# Substitutions in a minibinder directed at an Amycolatopsis DUF6292 domain-containing protein

Target sequence: MDIYGWDAAESALQAYVAVVADALGVPPESTCAMTGRPASAYIALDERLPGFPDRDLALIWEDTQGWAAAIETHSGEDVIVVAYLGREVVPAPREVVAFLRDLLADAQPGQLEPPNFPRCPDLTERLGRHGHTGSHQSMTTRSPS

Starting minibinder, 92 residues: PPKLRNRIISPDGTVYELPPSVYIPDDYSIVFEDSNGRVYRIIPKSKLGVRRVSDEESLVKRIRDVLRDILEILEKEGVDEEFLEEIRRVLR

Here is the predicted structure of the unmutated complex.
């Protein structure tokens, strides 16, 4: 088994997570991405939820459920999902920022139930486009130069 | 709702059965469903690229520790007493 036999999928996931982490103000050392089966990512946060002041907080991503906010168990071996962002599997980074902001304000964003996204055959392409899903992103960044 | 696994078999063949409302999919997440049909998911950090030590005896202990965390969290909400009692019975 080739543990380093990665392709465009690994690069796309790592790049997407890096852009999301940068938008959150999180250093790369606090992030992890895995393209195994299934693909996943983890972003450790310094902030804590108002309802769970004694538990470390993270944003996690899974290729079939998308982004979620999760708190650590007391043992530190597991995370407990407290909210899924929902909507789609690869949202724009600013949607993830808004999700975290609303969580920290105790606004109860997202949903508790895991999303039931169909498998996405073009996942690598969507990750490479930073979740290009709507006209909002196009209308705000049409002309970089 | 599909139940992928609701028991753990230790290396010596001993079967540890989970409460009916709790099951472990193949990825070793722990999933439970309360009496209202809400689904909660606990994910091992090893699935997310964070290393941990694991064996079969450790898995039984992990599940009990997770159930204690869930009981603590849900007791604050003061709901679903039937589900909470199911957890308390397992933890006794």
């Amino acid at each position: 088994m080739d543990i380093y036999g990665w392709d465009a999928a690994e690069s796309a996931l790592q790049a997407y997570v890096a852009v999301v982490a940068d938008a959150l103000g999180v250093p790369p050392e606090s992030t992890c991405a895995m393209t195994g089966r299934p693909a996943s990512a983890y972003i450790a946060l310094d902030e804590r939820l108002p309802g769970f002041p004694d538990r470390d907080l993270a944003l996690i991503w899974e290729d079939t459920q998308g982004w979620a906010a999760a708190i650590e168990t007391h043992s530190g071996e597991d995370v407990i999902v407290v909210a899924y962002l929902g909507r789609e599997v690869v949202p724009a980074p600013r949607e993830v920022v808004a999700f975290l902001r609303d969580l920290l304000a105790d606004a109860q964003p997202g949903q508790l139930e895991p999303p039931n996204f169909p498998r996405c055959p073009d996942l690598t392409e969507r990750l490479g486009r930073h979740g290009h899903t709507g006209s909002h992103q196009s209308m705000t960044t049409r002309s970089p130069s | 709702p599909p139940k992928l696994r609701n028991r753990i078999i230790s290396p010596d063949g001993t079967v540890y059965e989970l409460p009916p409302s709790v099951y472990i999919p193949d990825d070793y997440s722990i999933v439970f469903e309360d009496s209202n049909g809400r689904v909660y998911r606990i994910i091992p950090k090893s699935k997310l690229g964070v290393r941990r030590v694991s064996d079969e005896e450790s898995l039984v202990k992990r599940i009990r520790d997770v159930l204690r965390d869930i009981l603590e969290i849900l007791e604050k909400e003061g709901v679903d007493e039937e589900f909470l009692e199911e957890i308390r019975r397992v933890l006794r």

The site on the target, a DUF6292 domain-containing protein from Amycolatopsis, consisted of several strands and their neighboring loops. Binder strand 5 paired with target Val79 and Val81, the following loop reached target Tyr42, Ile60 and Glu72, and binder helix 1 lay across target Phe52, Arg55, His74, Asp78 and Ile80.

All structures and binding outcomes described here are computational predictions, not assay results. A script chose the substitutions, all in the binder, and each variant was built on and compared with the best design so far, called the reference.

## 1. Tyrosine in place of Ile70

With tyrosine in place of Ile70, in helix 1, the binder was predicted to bind far more weakly. The isoleucine had packed against target Ile80, whereas the variant could not be placed reliably on the target. A large ring with a polar hydroxyl probably fitted this aliphatic contact poorly.

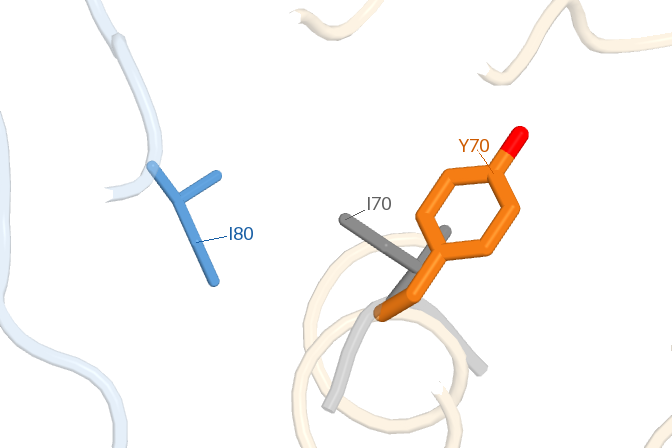
Tyrosine in place of Ile70 near target Ile80, with the old side chain in gray, the new one in orange and target residues in blue. The close-ups each come from a single predicted structure, whose polar contacts are dashed; only those that persist from model to model count as bonds in the text.

## 2. Arginine in place of Lys45

Arginine in place of Lys45, in the loop after strand 5, was predicted to be deleterious. It preserved the salt bridge to target Glu72, the hydrogen bonds to the backbone of target Gly76 and Glu77, and packing along target residues 77 to 79. However, its packing against target Tyr42 disappeared, as did that of binder Leu48 against target Ile60. The broader guanidinium group may have supplied the charge while disturbing the loop's fit.

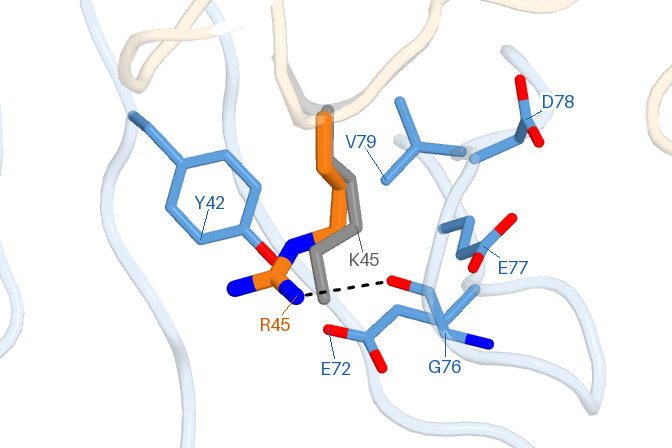
Arginine in place of Lys45, with target Tyr42, Glu72 and Gly76 to Val79.

## 3. Histidine in place of Asp69

For histidine in place of Asp69, in helix 1, predicted affinity fell sharply. The aspartate had formed a salt bridge with target Arg55 and a hydrogen bond to the backbone of target His74, while packing against both and against target Thr73. No dependable complex emerged with histidine, which is bulkier and lacks the negative charge that complements arginine.

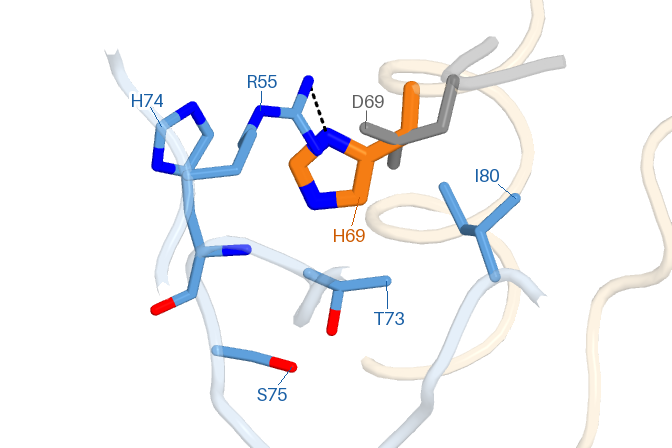
Histidine in place of Asp69, with target Arg55, Thr73, His74, Ser75 and Ile80.

## 4. Glutamine in place of Asp69

Glutamine in place of Asp69 was predicted to be strongly deleterious, and its binding orientation was likewise unresolved. An amide can accept hydrogen bonds but cannot form the salt bridge with target Arg55. Together, the two replacements suggested that this position needed a negative charge, a short side chain, or both.

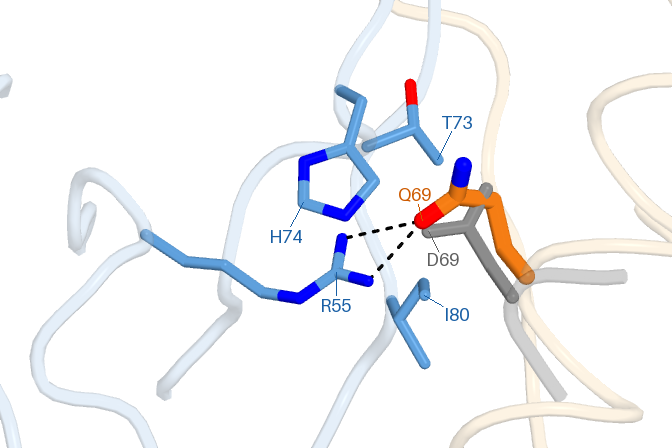
Glutamine in place of Asp69, with target Arg55, Thr73, His74 and Ile80.

## 5. Isoleucine in place of Phe32

With isoleucine in place of Phe32, in strand 4, the binder was predicted to bind more tightly. Neither residue made a persistent contact with the target, so the contacts did not explain the gain. The beta-branched isoleucine may have suited the binder's own sheet. This variant became the reference.

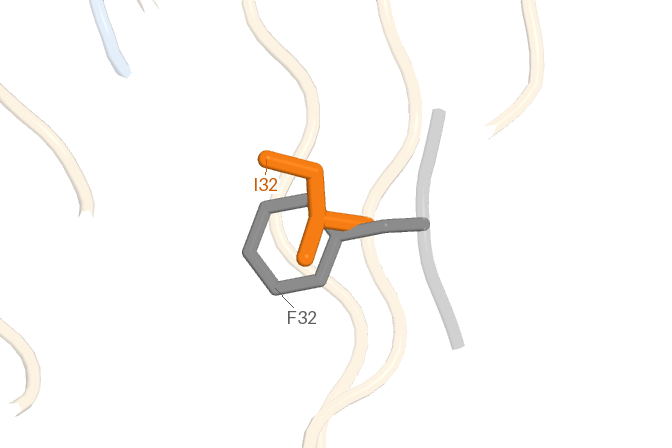
Isoleucine in place of Phe32, with no target residue close enough to be drawn.

## 6. Valine in place of Ile42

Valine in place of Ile42, in strand 5, was predicted to be neutral. Both residues packed against target Asp78 and Ile80, so the extra carbon of isoleucine appeared dispensable. The reference retained Ile42.

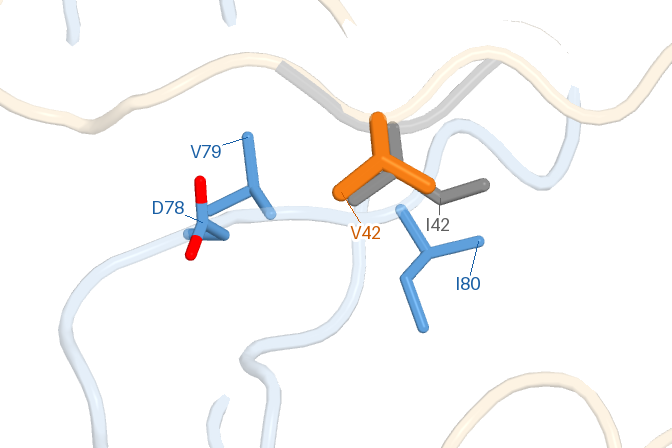
Valine in place of Ile42, with target Asp78, Val79 and Ile80.

## 7. Substitutions at Arg38, Val39, Arg52 and Asp65

Alanine in place of Arg38, methionine in place of Val39, tyrosine in place of Arg52 and valine in place of Asp65 together ranked far worse. In strand 5, Ala38 gave up the arginine's packing against target Leu112, and Met39 met target Pro114 where valine had met target Glu113. Loop position 52 remained out of contact, while Val65 in the helix only grazed target Ser75. Shortening residue 38 may have contributed, but no substitution was isolated.

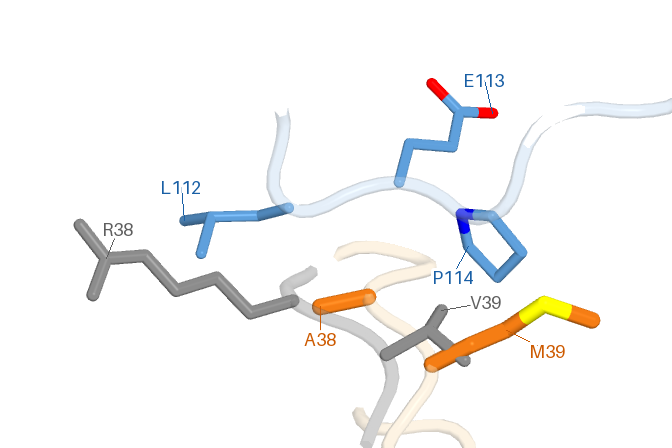
Methionine in place of Val39 and alanine in place of Arg38, with target Leu112, Glu113 and Pro114.

## 8. Substitutions at Arg38, Tyr40, Leu48 and Val66

The combination of tryptophan in place of Arg38, phenylalanine in place of Tyr40, threonine in place of Leu48 and glutamine in place of Val66 was expected to hurt greatly. Its position on the target was uncertain. In the reference, Leu48 in the loop had covered target Tyr42 and Ile60, Val66 in the helix had rested on target Asp78, and Arg38 had met target Leu112; Tyr40 had no lasting contact. A small, polar threonine would plausibly cover the hydrophobic patch less well, although any of the substitutions could have mattered.

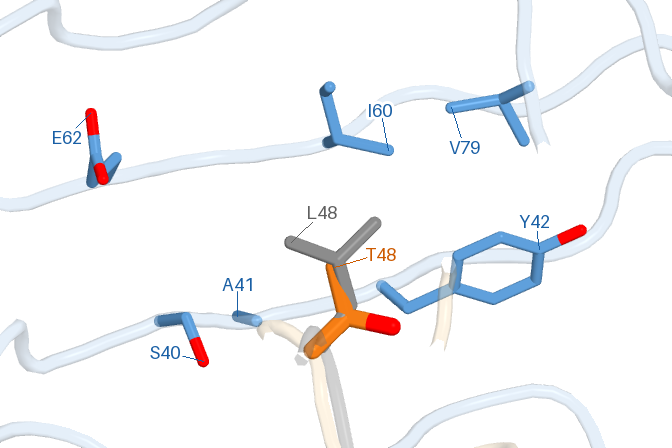
Threonine in place of Leu48, with target residues including Tyr42, Ile60 and Val79.

## 9. Substitutions at Ile43, Arg52, Ile70 and Ile73

This variant carried tyrosine in place of Ile43, serine in place of Arg52, valine in place of Ile70 and serine in place of Ile73. It was predicted to bind far more weakly, with no well-defined complex. Ile43 had paired through its backbone with target Val79, while Ile70 and Ile73 in the helix had packed against target Ile80 and Phe52, respectively. Reduced hydrophobic bulk on the helix and crowding beside the paired strand were both possible causes.

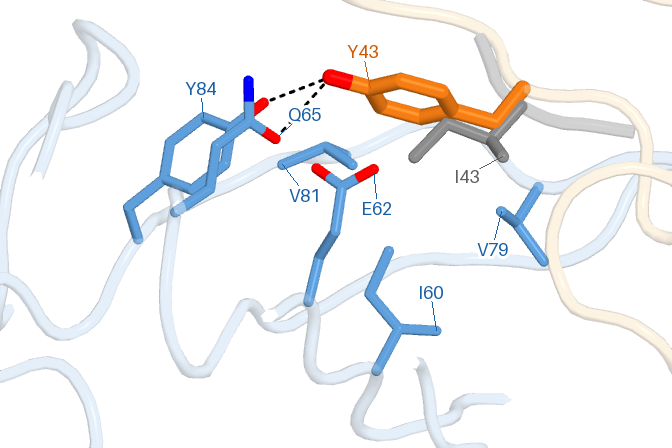
Tyrosine in place of Ile43, with target residues including Ile60, Val79 and Val81.

## 10. Substitutions at Tyr40, Ser46, Gly49 and Val50

With phenylalanine in place of Tyr40, lysine in place of Ser46, lysine in place of Gly49 and isoleucine in place of Val50, predicted affinity dropped steeply. Phe40 in strand 5 gained packing against target Ile80, but the substituted loop positions all disengaged. Ser46 had brushed target Met34, Gly49 had brushed target Cys32 and Met34, and Val50 had packed against target Tyr42. The larger residues, two of them charged, may collectively have kept the loop off this mostly nonpolar surface.

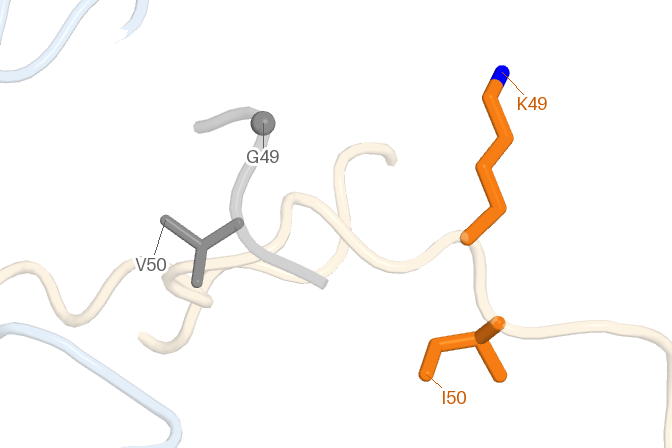
Isoleucine in place of Val50 and lysine in place of Gly49, with the old binder laid onto the new pose and no target residue close enough to be drawn.

## 11. Substitutions at Pro44, Arg52, Arg62 and Ile70

Phenylalanine in place of Pro44, tyrosine in place of Arg52, glutamine in place of Arg62 and alanine in place of Ile70 were jointly predicted to be strongly deleterious. The binder adopted a different pose. Phe44, in strand 5, packed against target Thr73 and Ile80, whereas the proline had only skimmed target Glu77 and Asp78. In the helix, Gln62 lost the salt bridge to target Asp78 and Ala70 no longer reached target Ile80. The new aromatic packing apparently did not compensate, although individual effects could not be separated.

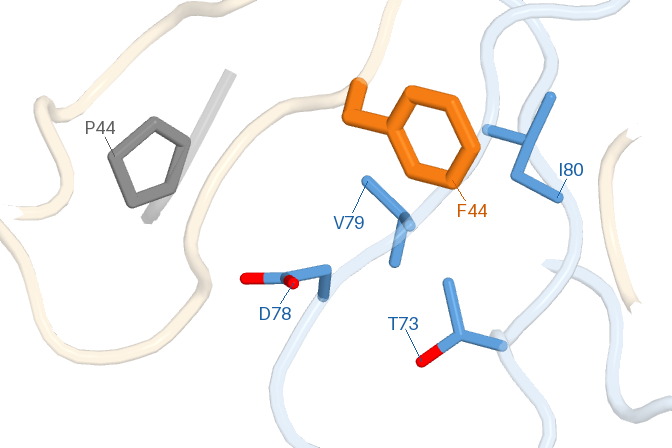
Phenylalanine in place of Pro44, with target Thr73 and Asp78 to Ile80 and the old binder laid onto the new pose.

## 12. Proline in place of Glu72

The variant with proline in place of binder Glu72, in helix 1, ranked worse. The glutamate had formed a salt bridge with target Arg55 and a hydrogen bond with target His74, and proline maintained neither. Because proline also lacks the backbone NH used in helical hydrogen bonding, local distortion may have added to the cost.

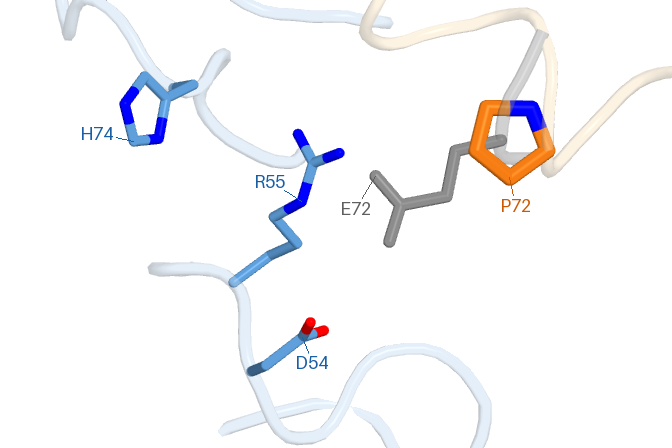
Proline in place of binder Glu72, with target Asp54, Arg55 and His74.

## 13. Leucine in place of Glu57

Leucine in place of Glu57, early in helix 1, left predicted affinity essentially unchanged. It removed a negative charge close to target Glu77 and packed against that residue instead. Any repulsion between the glutamates was therefore probably minor, or its relief was offset elsewhere. The substitution was not carried forward.

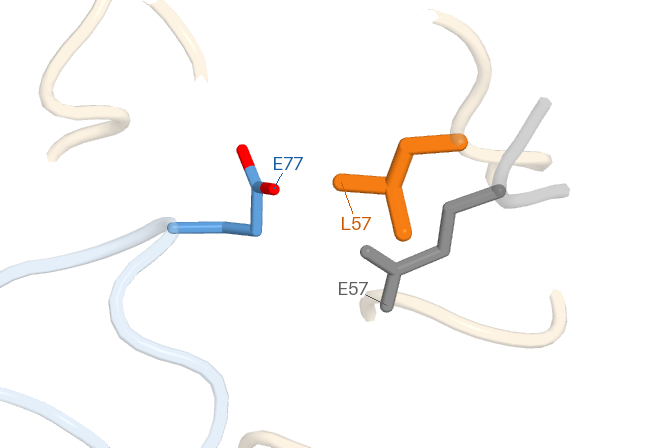
Leucine in place of Glu57, with target Glu77.

## 14. Substitutions at Gly49, Arg52, Arg62 and Ile73

A binder with methionine in place of Gly49, alanine in place of Arg52, glutamine in place of Arg62 and leucine in place of Ile73 ranked far worse. Met49 packed against target Cys32 and Tyr42, but in the same loop Val50 left target Tyr42 and Lys47 lost its backbone hydrogen bond to target Ser40. Gln62 made a hydrogen bond to target Asp78 instead of a salt bridge, while Leu73 still met target Phe52. Loop rearrangement and the lost charge pairing were both plausible contributors.

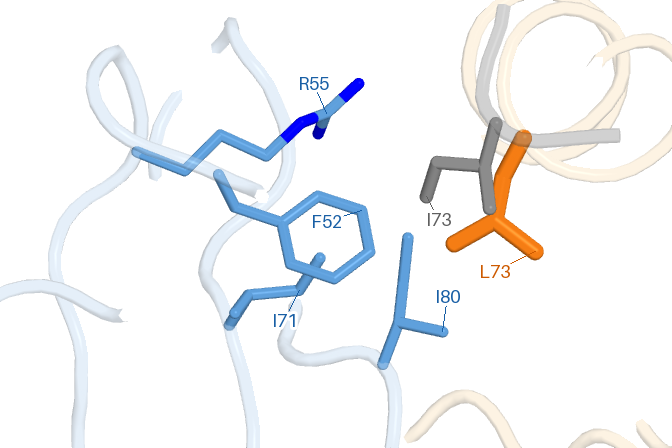
Leucine in place of Ile73, with target Phe52, Arg55, Ile71 and Ile80.

## 15. Substitutions at Arg41, Lys47, Val50 and Ile70

Tyrosine in place of Arg41, leucine in place of Lys47, isoleucine in place of Val50 and glutamine in place of Ile70 were together expected to hurt severely. No convincing bound arrangement was obtained. Arg41, in strand 5, had formed a salt bridge with target Glu62 and hydrogen bonds with target Tyr84 and the backbone of target Val81. The variant removed that charge, put a polar amide where Ile70 had met target Ile80, and altered the loop beside target Ser40 and Tyr42, leaving the cause unassigned.

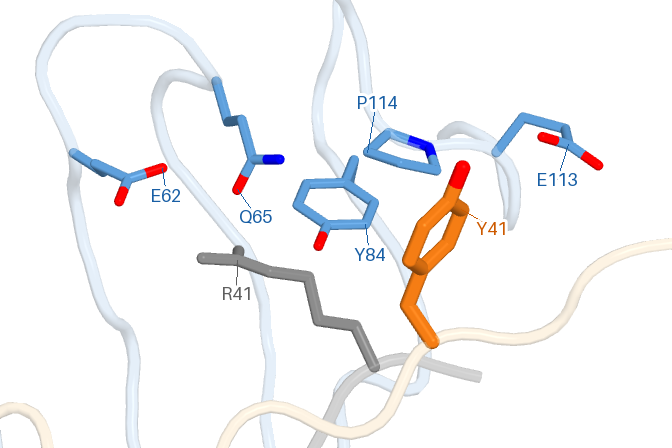
Tyrosine in place of Arg41, with target residues including Glu62, Tyr84 and Pro114.

## 16. Substitutions at Arg41, Val50, Glu56 and Val79

With tyrosine in place of Arg41, phenylalanine in place of Val50, alanine in place of Glu56 and glutamate in place of binder Val79, the design was predicted to bind more weakly. Tyr41 kept the backbone pairing with target Val81 and packed against it and target Pro114, but lost the bonds to target Glu62 and Tyr84. Phe50 still met target Tyr42, and binder positions 56 and 79 stayed out of contact. Elsewhere, Ile43 gained packing against target Val81, while Arg38 left target Leu112 and Lys47 lost its bond to target Ser40. The added packing seemingly did not offset the losses, but Tyr41 was compatible with a defined complex.

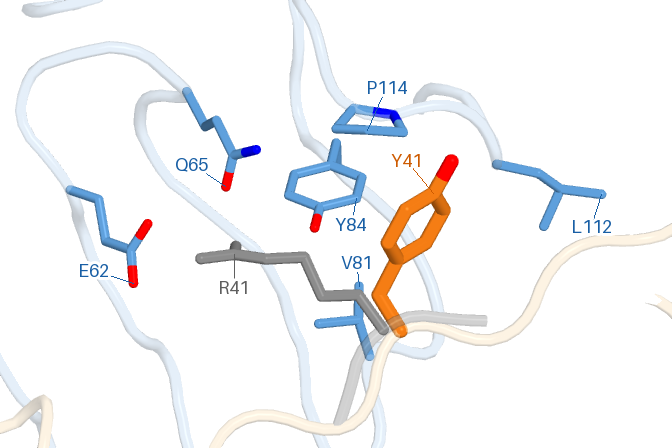
Tyrosine in place of Arg41, with target residues including Glu62, Val81, Tyr84 and Pro114.

## 17. Isoleucine in place of Val66

Isoleucine in place of Val66, in helix 1, ranked about the same as the reference. Both residues packed against target Asp78. Binder Tyr40 gained packing against target Ile80, whereas Arg41 lost its hydrogen bond to target Tyr84 and Arg62 its packing against target Asp78. These shifts may have been minor or may have cancelled out, and Val66 was retained.

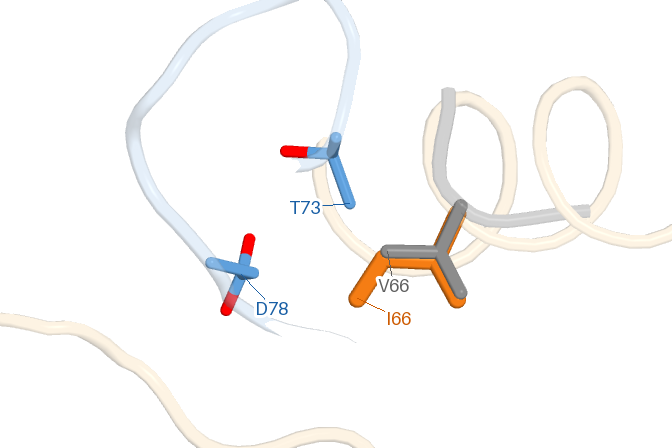
Isoleucine in place of Val66, with target Thr73 and Asp78.

## 18. Aspartate in place of Val39

Predicted affinity fell with aspartate in place of Val39, in strand 5. The valine had packed against target Glu113, while the aspartate made no stable contact. Binder Arg41 exchanged its salt bridge with target Glu62 for packing against target Tyr84 and Pro114. Ile42 also ceased to pack against target Ile80, and Arg62 against target Asp78. Aspartate is a poor strand former and could have been repelled by target Glu113, either of which might have unsettled the strand.

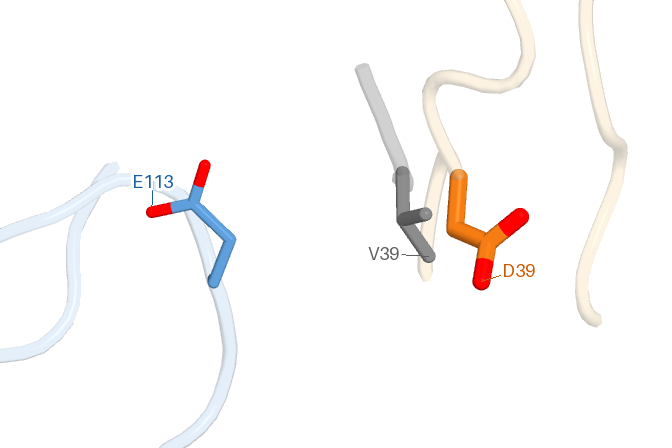
Aspartate in place of Val39, with target Glu113.

## 19. Substitutions at Pro25, Glu56, Ser58 and Leu59

Glutamate in place of Pro25, proline in place of Glu56, asparagine in place of Ser58 and glutamate in place of Leu59 were jointly predicted to be beneficial. Position 25 lay in strand 3 and the others near the start of helix 1. None contacted the target consistently before or after, so the gain had no direct explanation at the interface. Proline and glutamate often suit the beginning of a helix, but no individual substitution could be credited. This variant became the reference.

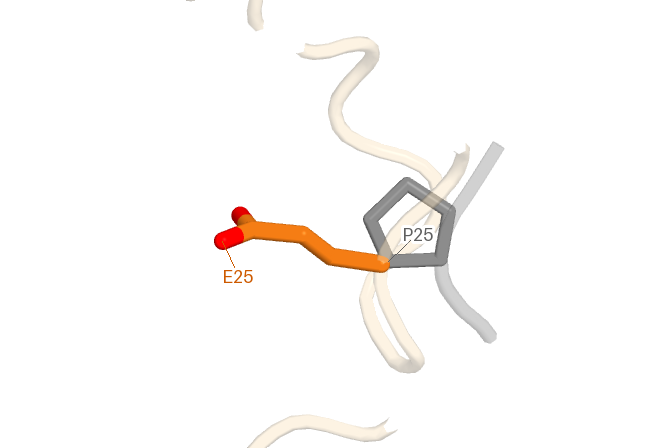
Glutamate in place of Pro25, with no target residue close enough to be drawn.

## The final design and what the target favors

The best design combined Ile32 with Glu25, Pro56, Asn58 and Glu59. It was predicted to bind far more tightly than the starting binder, with a confidently modelled interface.

Final sequence: PPKLRNRIISPDGTVYELPPSVYIEDDYSIVIEDSNGRVYRIIPKSKLGVRRVSDPENEVKRIRDVLRDILEILEKEGVDEEFLEEIRRVLR

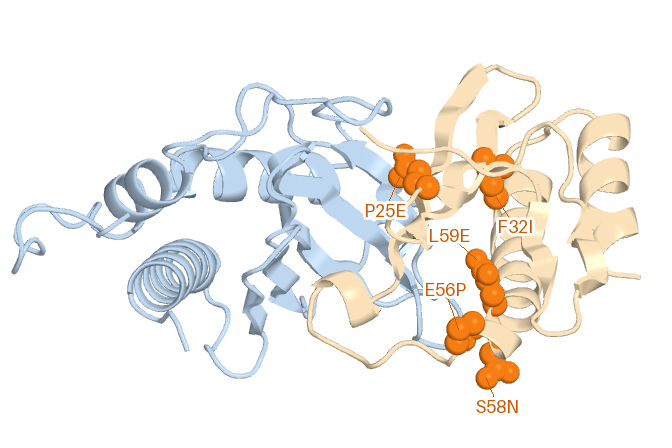
The final complex, with the target in pale blue, the binder in pale orange and side chains that differ from the start as orange spheres.

The predictions favored a binder strand paired with target Val79 and Val81, carrying arginine at position 41 for target Glu62 and either isoleucine or valine at 42 for target Ile80. In the following loop, they favored lysine over arginine at 45, facing target Glu72. The best design also kept Leu48 and Val50 on the hydrophobic patch around target Tyr42, and its Lys47 formed a salt bridge with target Glu62, although these positions were never varied alone.

Along the helix, the predictions favored acidic residues facing target Arg55 and His74, especially aspartate at 69, supported by glutamate at 72. The preferred design had Arg62 opposite target Asp78, a beta-branched aliphatic residue at 66, and isoleucines at 70 and 73 against target Ile80 and Phe52.

The predictions argued against histidine or glutamine at 69, tyrosine at 70, proline at 72 and aspartate at 39. Every variant that changed several interface positions at once ranked worse, even when it added packing. The predicted gains came from preserving the contacting residues and changing positions outside the interface, possibly by better supporting the binder's own fold.